# Designing a minibinder for a Nitrososphaera Roadblock/LAMTOR2 protein

A leucine stands out from a helix of the target, a Roadblock/LAMTOR2 domain-containing protein from Nitrososphaera. The second and third helices of a 74-residue minibinder gather their side chains around it.

Target sequence: MAEAKQFCADVLALDPSIRFAGVADSTGMSVHFVYRDGLVPLLSQEETVKSMLQAVLRSGTRVTLENKLGECAYTLSLYKKVKRVTIPLRPPTTSRPNAILMISLDANVNHDAVIDGKVMPFLQQARLEL

Starting binder: MDFFEEIMRLKREMDASGDDEEKFYLAVEILDLQEDWLDANEDNPEVSIEEYKDVVRAAKEANDFIDEYLKRNQ

Backbone model:
Amino acid sequence: MAEAKQFCADVLALDPSIRFAGVADSTGMSVHFVYRDGLVPLLSQEETVKSMLQAVLRSGTRVTLENKLGECAYTLSLYKKVKRVTIPLRPPTTSRPNAILMISLDANVNHDAVIDGKVMPFLQQARLEL
Amino acid sequence: MDFFEEIMRLKREMDASGDDEEKFYLAVEILDLQEDWLDANEDNPEVSIEEYKDVVRAAKEANDFIDEYLKRNQ
């Protein structure tokens, strides 16, 4: 719990455009998240938890295609007010993810610069145990 | 159709089955219905977090079984 919330805080600190970072494991039993300081969330806490569980389900569906398409690196949803990214978290010893990381970004940020330039390199070095 | 009830029924059938091929097809059907459930309910505020968690667990069990089954048959 403290380790997962700290992991989310570390992700949040990678760039000032990151509004939110959250982690949910593949069972849905562990859901943790943090918002950028001073931010008024667009979703309620209940809506946030449900949205993360939806992302776990959709991530599981994508895994079924990976033997044909290769590993999914992340998905991106563009809303008028926010950009949302879901990243499968894969243990070093397996190709199968055991969690997802969800990030929301300011709508006008260059998401490639943040995700590819900062978040993905951070994930290659970080360890998260759920 | 009540996708949630059907998913839970198939999960019970899968758990009770002693036939791996039968379990495989039940798991595939669970995943198909899970997509239908999600499409029907992603904007429905009346669906509880507990129902979401039940569907996530059923989908995970189905996915885990399919992965194991395919590995054994290679």

That leucine is the target's L57, and it meets binder residues Q34, W37, L38, V55 and V56. Nearby, the binder's I49 and Y52 lie along the target helix between E46 and Q54, while acidic binder residues pair with the target's R58 and R96.

All structures and binding changes here are a computational model's predictions, not observations. Each variant is made from the parent, meaning the best design so far, and replaces it only if predicted to bind better. Changes are always to the binder.

1. Briefly, what do E35R and L38D do to binding? They are predicted to impair it. Binder L38 rests against the target's Q54, L57 and R58, and aspartate trades that packing for a salt bridge to R58. Arginine at 35 still touches target T61 but loses the hydrogen bond to it. The new charge pair may be poor compensation for the lost nonpolar contact, though the two changes cannot be judged separately.

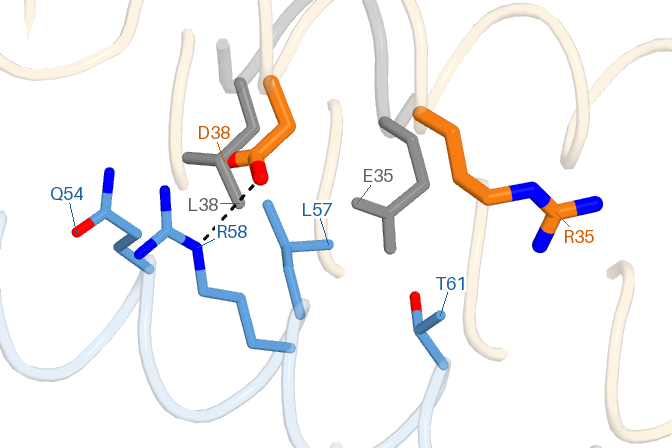
L38D and E35R beside target Q54, L57, R58 and T61, with old side chains in gray, new ones in orange and target residues in blue. Dashes in these pictures mark polar contacts in a single prediction; the text goes by what most predictions agree on, which may be fewer bonds.

2. Is binding tighter, looser or the same with E35T and I49H? Far looser, the model predicts. Binder I49, on helix 3, fits against the target's E46, V49 and K50, whereas the more polar histidine loses V49. Threonine at 35 hardly reaches target T61. Losing a hydrophobic match is a plausible cause, but either change could contribute.

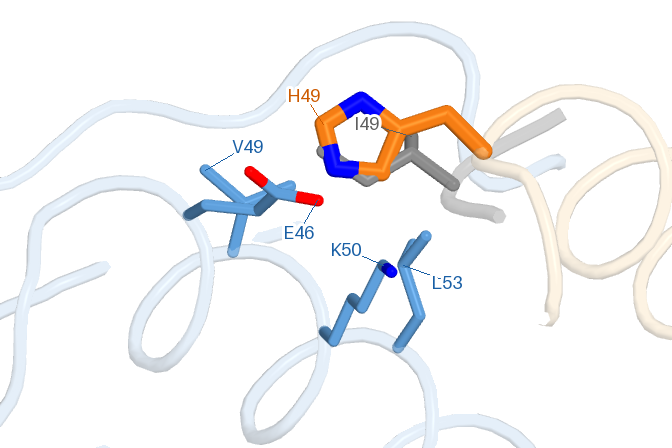
I49H with target E46, V49, K50 and L53.

3. Should you expect L38N and D67W to boost binding? No, expect a steep decline. Asparagine at 38 hydrogen-bonds to the backbone of target Q54 and stays against Q54 and L57, but lets go of R58. Tryptophan at 67 leans on target R96 where aspartate made a salt bridge. A hydrophobic side chain and a charge pair disappear together, and both may matter.

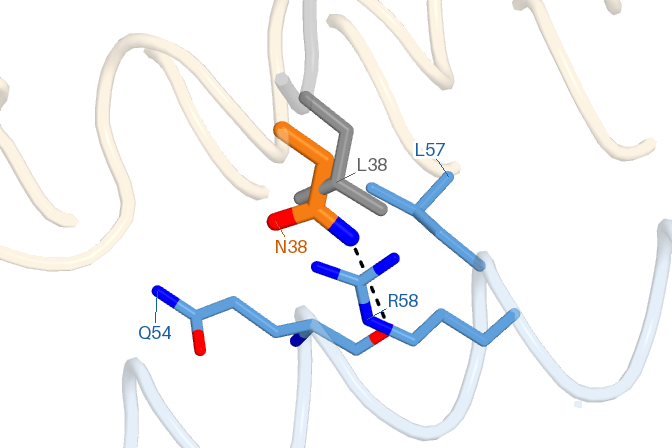
L38N with target Q54, L57 and R58.

4. How do E35D and I49A affect binding? They greatly impair it in the prediction. Alanine at 49 only grazes the target's V49, K50 and L53, and aspartate at 35 falls almost out of reach of target T61. Both side chains are shorter than before, so the likely cost is surface left uncovered, though the share of each is unknown.

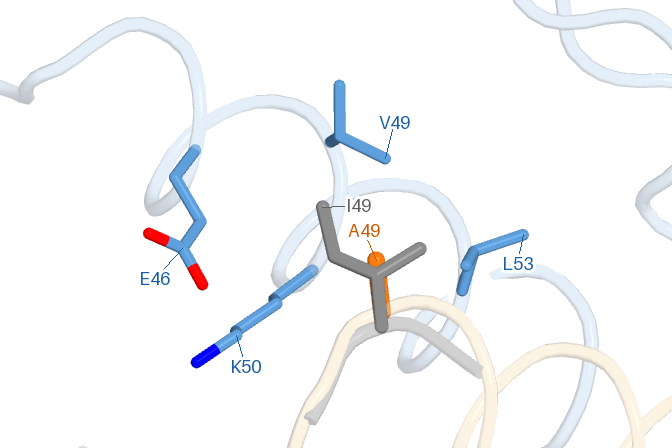
I49A with target E46, V49, K50 and L53.

5. What is the verdict on Y52T? Predicted binding is looser. The binder's tyrosine spreads across target K50, L53 and Q54 and hydrogen-bonds to Q54, while threonine retains only L53. The backbone hydrogen bond between binder E42 and target Q54 is among the other links lost. A small side chain apparently cannot replace the ring, even when it carries a hydroxyl.

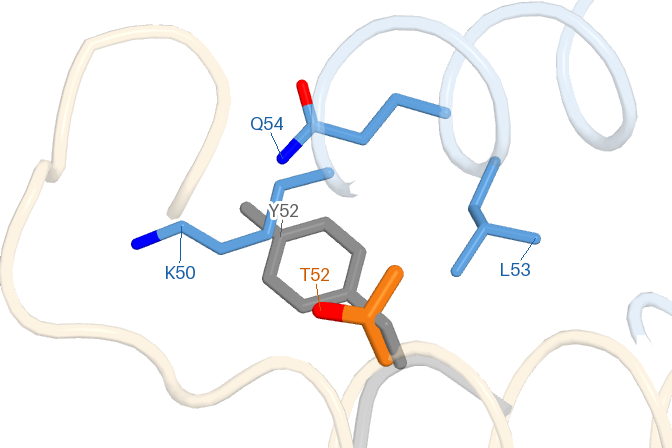
Y52T with target K50, L53 and Q54.

6. Is E68D likely to boost binding? No, expect about the same. Neither acid makes lasting contact with the target from this spot on helix 3. Shortening the side chain while keeping its charge presumably leaves the interface undisturbed, and the starting design remains the parent.

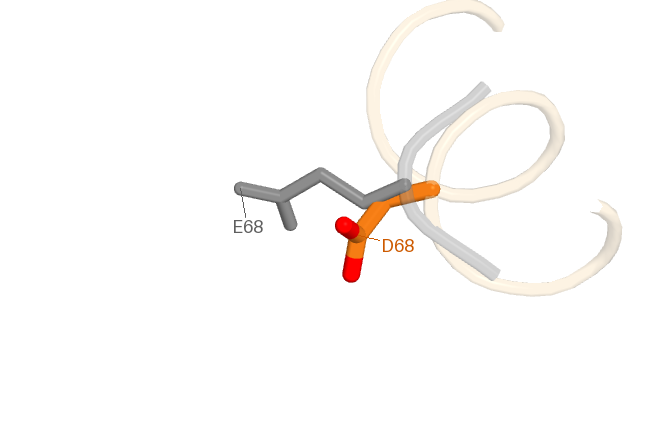
E68D, with no target residue near enough to draw.

7. What happens to binding with E42D and Y52W? The model says it suffers. In the binder's loop, E42 has a salt bridge to target R58 and a backbone hydrogen bond with Q54, and aspartate keeps neither. Tryptophan at 52 extends to target L57 but gives up the hydrogen bond to Q54, while binder W37 and V55 lose their hold on L57. The larger ring may displace its neighbors, although the loop change could also explain the decline.

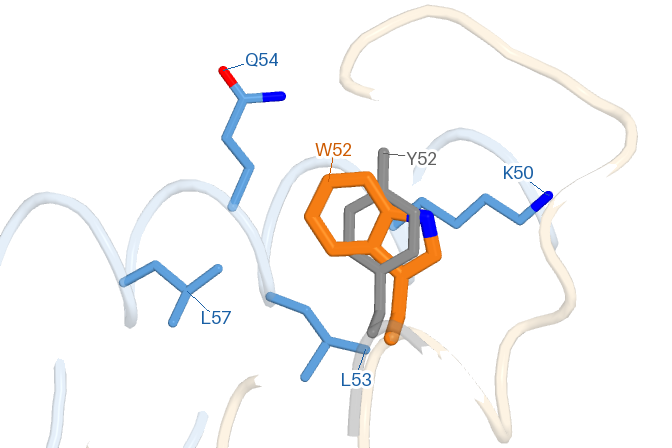
Y52W with target K50, L53, Q54 and L57.

8. Tighter, looser or the same with E35A? About the same, by prediction, so the change is not kept. Alanine gives up both the packing and the hydrogen bond that glutamate makes with target T61. That bond seems to be worth little, perhaps because water serves these polar groups equally well. This hints that the earlier pairs involving position 35 suffer mainly from their other change, although they put different residues at 35.

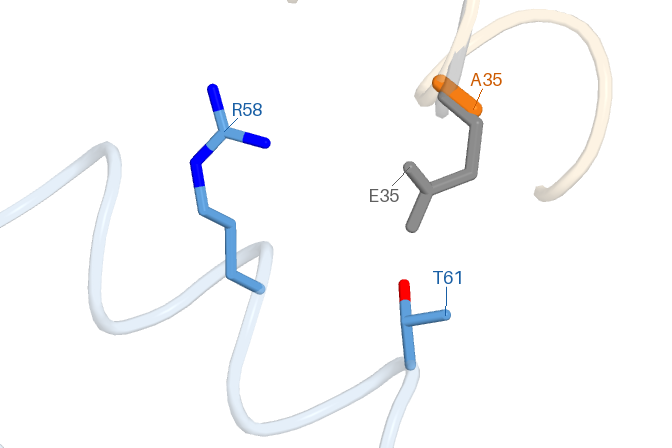
E35A with target R58 and T61.

9. Should you expect a boost from K53Q and L70E? Yes, a boost is predicted, and this variant becomes the parent. Lysine at 53 only brushes the target, whereas glutamine hydrogen-bonds to the backbone of target G28 and settles against M29. Position 70 has no stable target contact before or after. Elsewhere, binder Q34 gains a hydrogen bond to target T61, and binder D67 packs against target R96. The new grip on the target's loop is the most visible explanation, but neither change is tested alone.

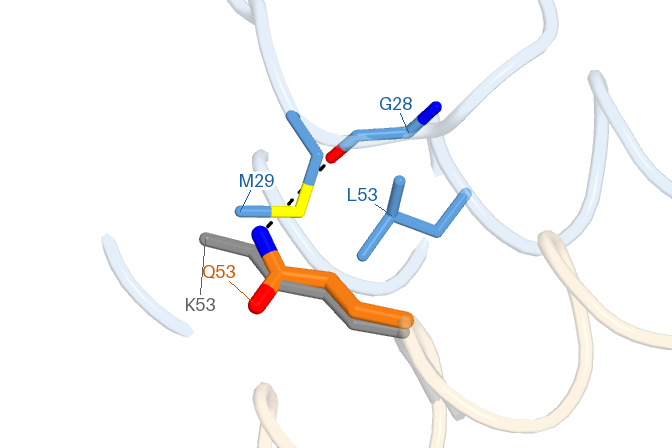
K53Q with target G28, M29 and L53.

10. In short, what do E35S and D67E do? They impair predicted binding. Serine at 35 scarcely meets target T61, while glutamate at 67 preserves both the packing and the salt bridge with target R96. Binder D39 also loses its salt bridge to target R58. Since alanine is tolerated at 35, the contacts at the changed positions do not readily explain this result.

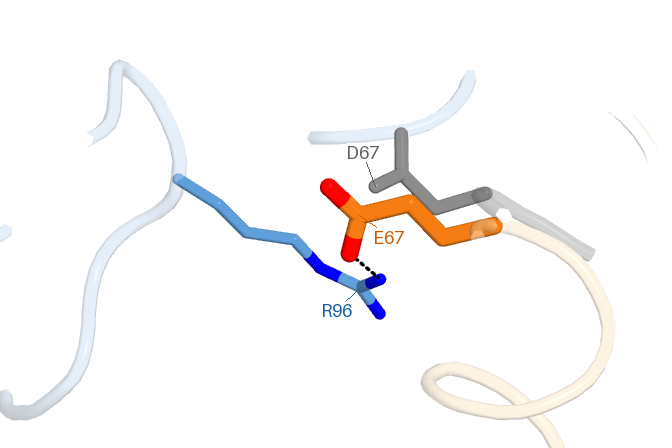
D67E with target R96.

11. Does Y52L leave binding tighter, looser or unchanged? Looser, as modelled. Leucine still covers target K50 and L53 but neither touches nor hydrogen-bonds to Q54, and binder W37 slips off target L57. Threonine, tryptophan and leucine all lack that hydrogen bond, which suggests that position 52 benefits from a ring and a well-placed hydroxyl together.

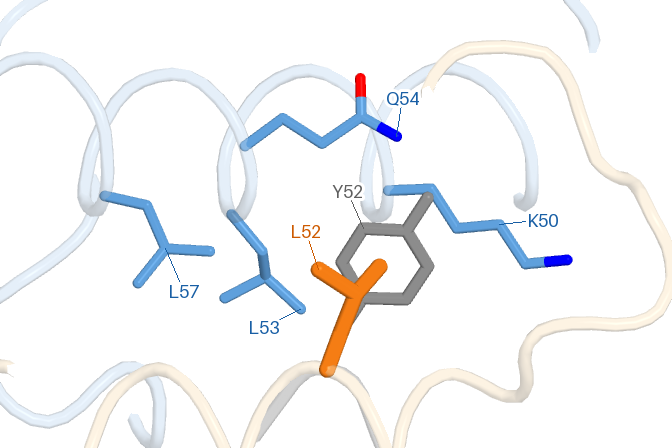
Y52L with target K50, L53, Q54 and L57.

12. Would V56W boost binding? No, expect a large decline. The binder's valine nestles among target T27, L53 and L57. With tryptophan, the model cannot settle on a reliable arrangement, so the new contacts are unknown. A reasonable guess is that the double ring is too bulky for this space between the target's loop and helix.

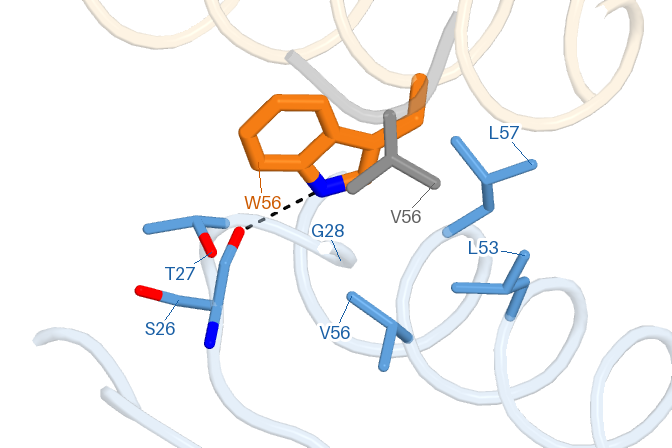
Binder V56W with target S26, T27, G28, L53, V56 and L57.

13. What is the effect of Q53G and K60Y? Computed binding is impaired. Glycine at 53 forfeits the hydrogen bond to target G28 and the contact with M29, and it also tends to destabilize helices. Tyrosine at 60 lies against target S26 and T27, just as lysine does. The visible loss is mostly at 53, but a cost at 60 cannot be excluded.

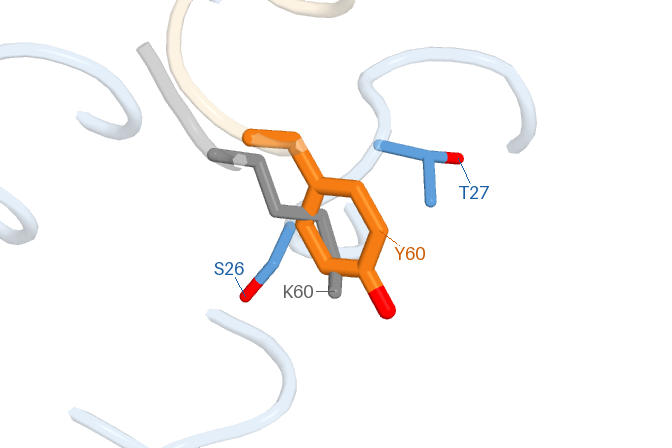
K60Y with target S26 and T27.

14. What verdict would you give W37I? Binding is predicted to be much looser. Tryptophan reaches from binder helix 2 to cover target L57, which isoleucine only skims. Binder L38 also loses contact with target Q54, and the hydrogen bonds from binder Q34 and E35 to target T61 vanish. Hydrophobicity alone seems insufficient here, and the large ring may help seat the whole helix.

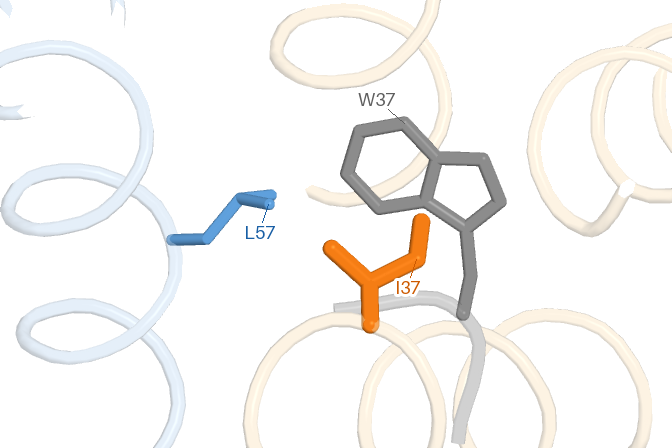
W37I with target L57.

15. Can you expect V47Y to strengthen binding? No, a decline is predicted. Either residue at this loop position keeps the backbone hydrogen bond with target K50, so the direct contact offers no explanation. The losses lie elsewhere, including binder W37 against target L57 and the backbone hydrogen bond between binder E42 and target Q54. The bigger side chain may shift how the binder sits.

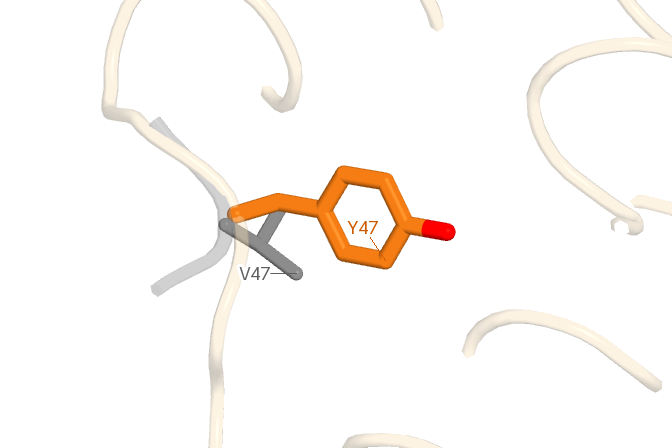
V47Y, with no target residue near enough to draw.

16. Briefly, how does binding respond to V56M? It weakens in the model. Methionine keeps the valine's partners and adds the target's G28 and V56. However, binder W37 parts from target L57, and binder Q34 and E35 lose their hydrogen bonds to target T61. As with tryptophan here, extra bulk probably interferes with the surrounding fit.

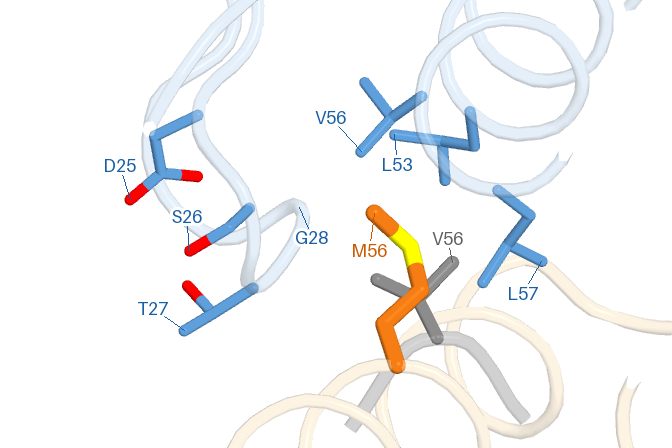
Binder V56M with target D25, S26, T27, G28, L53, V56 and L57.

17. Is binding tighter, looser or the same with Q53M? The prediction is looser. Methionine stays against target M29 but has no amide to hydrogen-bond with the backbone of G28, and binder V56 loses contact with target L53. This single change supports the idea that glutamine's polar tip is useful at 53.

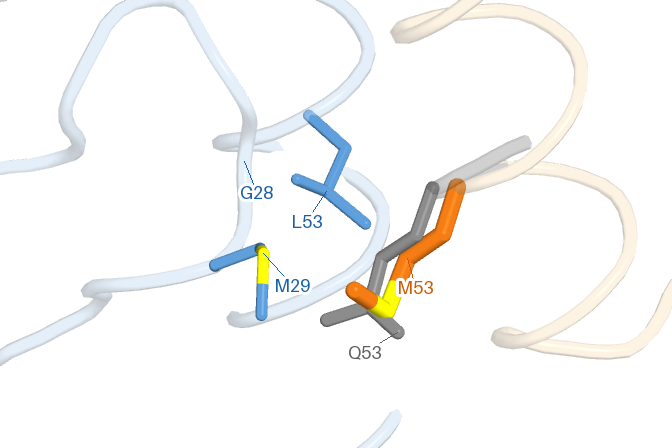
Q53M with target G28, M29 and L53.

18. Should you expect N63W to boost binding? Yes, the model predicts a boost, and the change is kept. Asparagine makes only glancing contact with target G60, T64 and R96, while tryptophan lies against L57, G60 and R96. Glycine has no side chain, so G60 probably leaves room for a broad ring on the target helix. The gain comes even though binder E35 loses its hydrogen bond to target T61 and binder V56 leaves target L53.

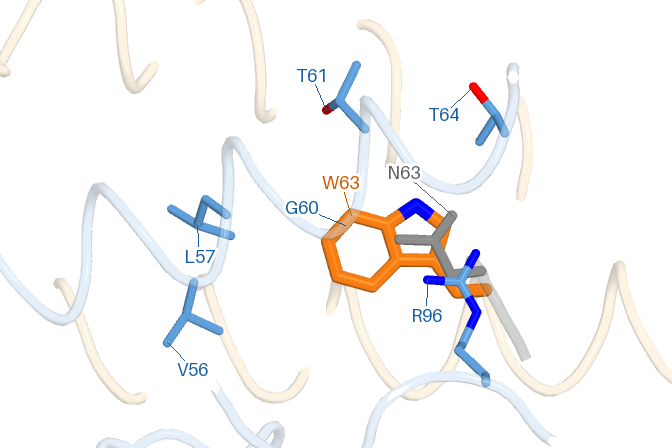
N63W with target V56, L57, G60, T61, T64 and R96.

The best design overall carries K53Q, N63W and L70E. It is predicted to bind far better than the start, and its interface is modelled with confidence.

Final binder: MDFFEEIMRLKREMDASGDDEEKFYLAVEILDLQEDWLDANEDNPEVSIEEYQDVVRAAKEAWDFIDEYEKRNQ

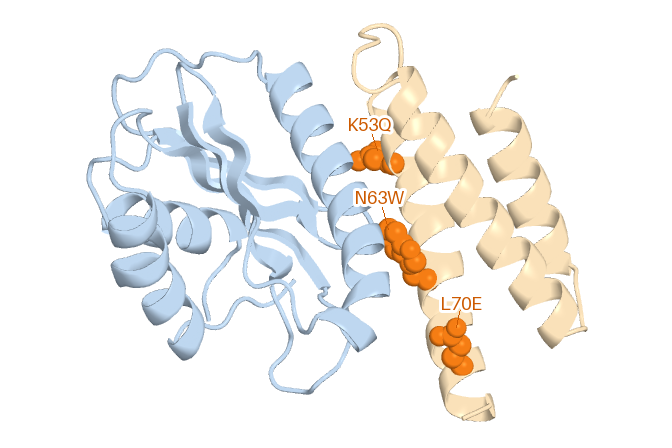
The whole final complex, with the target in pale blue, the binder in pale orange and side chains that differ from the start as orange spheres.

What, then, does this target want? The predictions favor a hydrophobic surround for its L57, with each binder side chain sized to its place: tryptophan at 37 and 63, and a compact valine at 56. Leucine at 38 and isoleucine at 49 also appear to suit the target helix, though that evidence comes from paired changes.

Among polar contacts, the predictions favor binder Y52 bonding to target Q54 and binder Q53 bonding to the backbone of target G28. The best design also keeps acids at 39 and 42 opposite target R58, and at 67 opposite R96, although none is tested alone. Binder positions 35 and 68 tolerate alanine and aspartate, respectively.

The predictions argue against adding bulk at binder positions 47 or 56, removing the rings at 37 or 52, and giving up the amide at 53. Less certainly, they also disfavor small or polar residues at 38 and 49.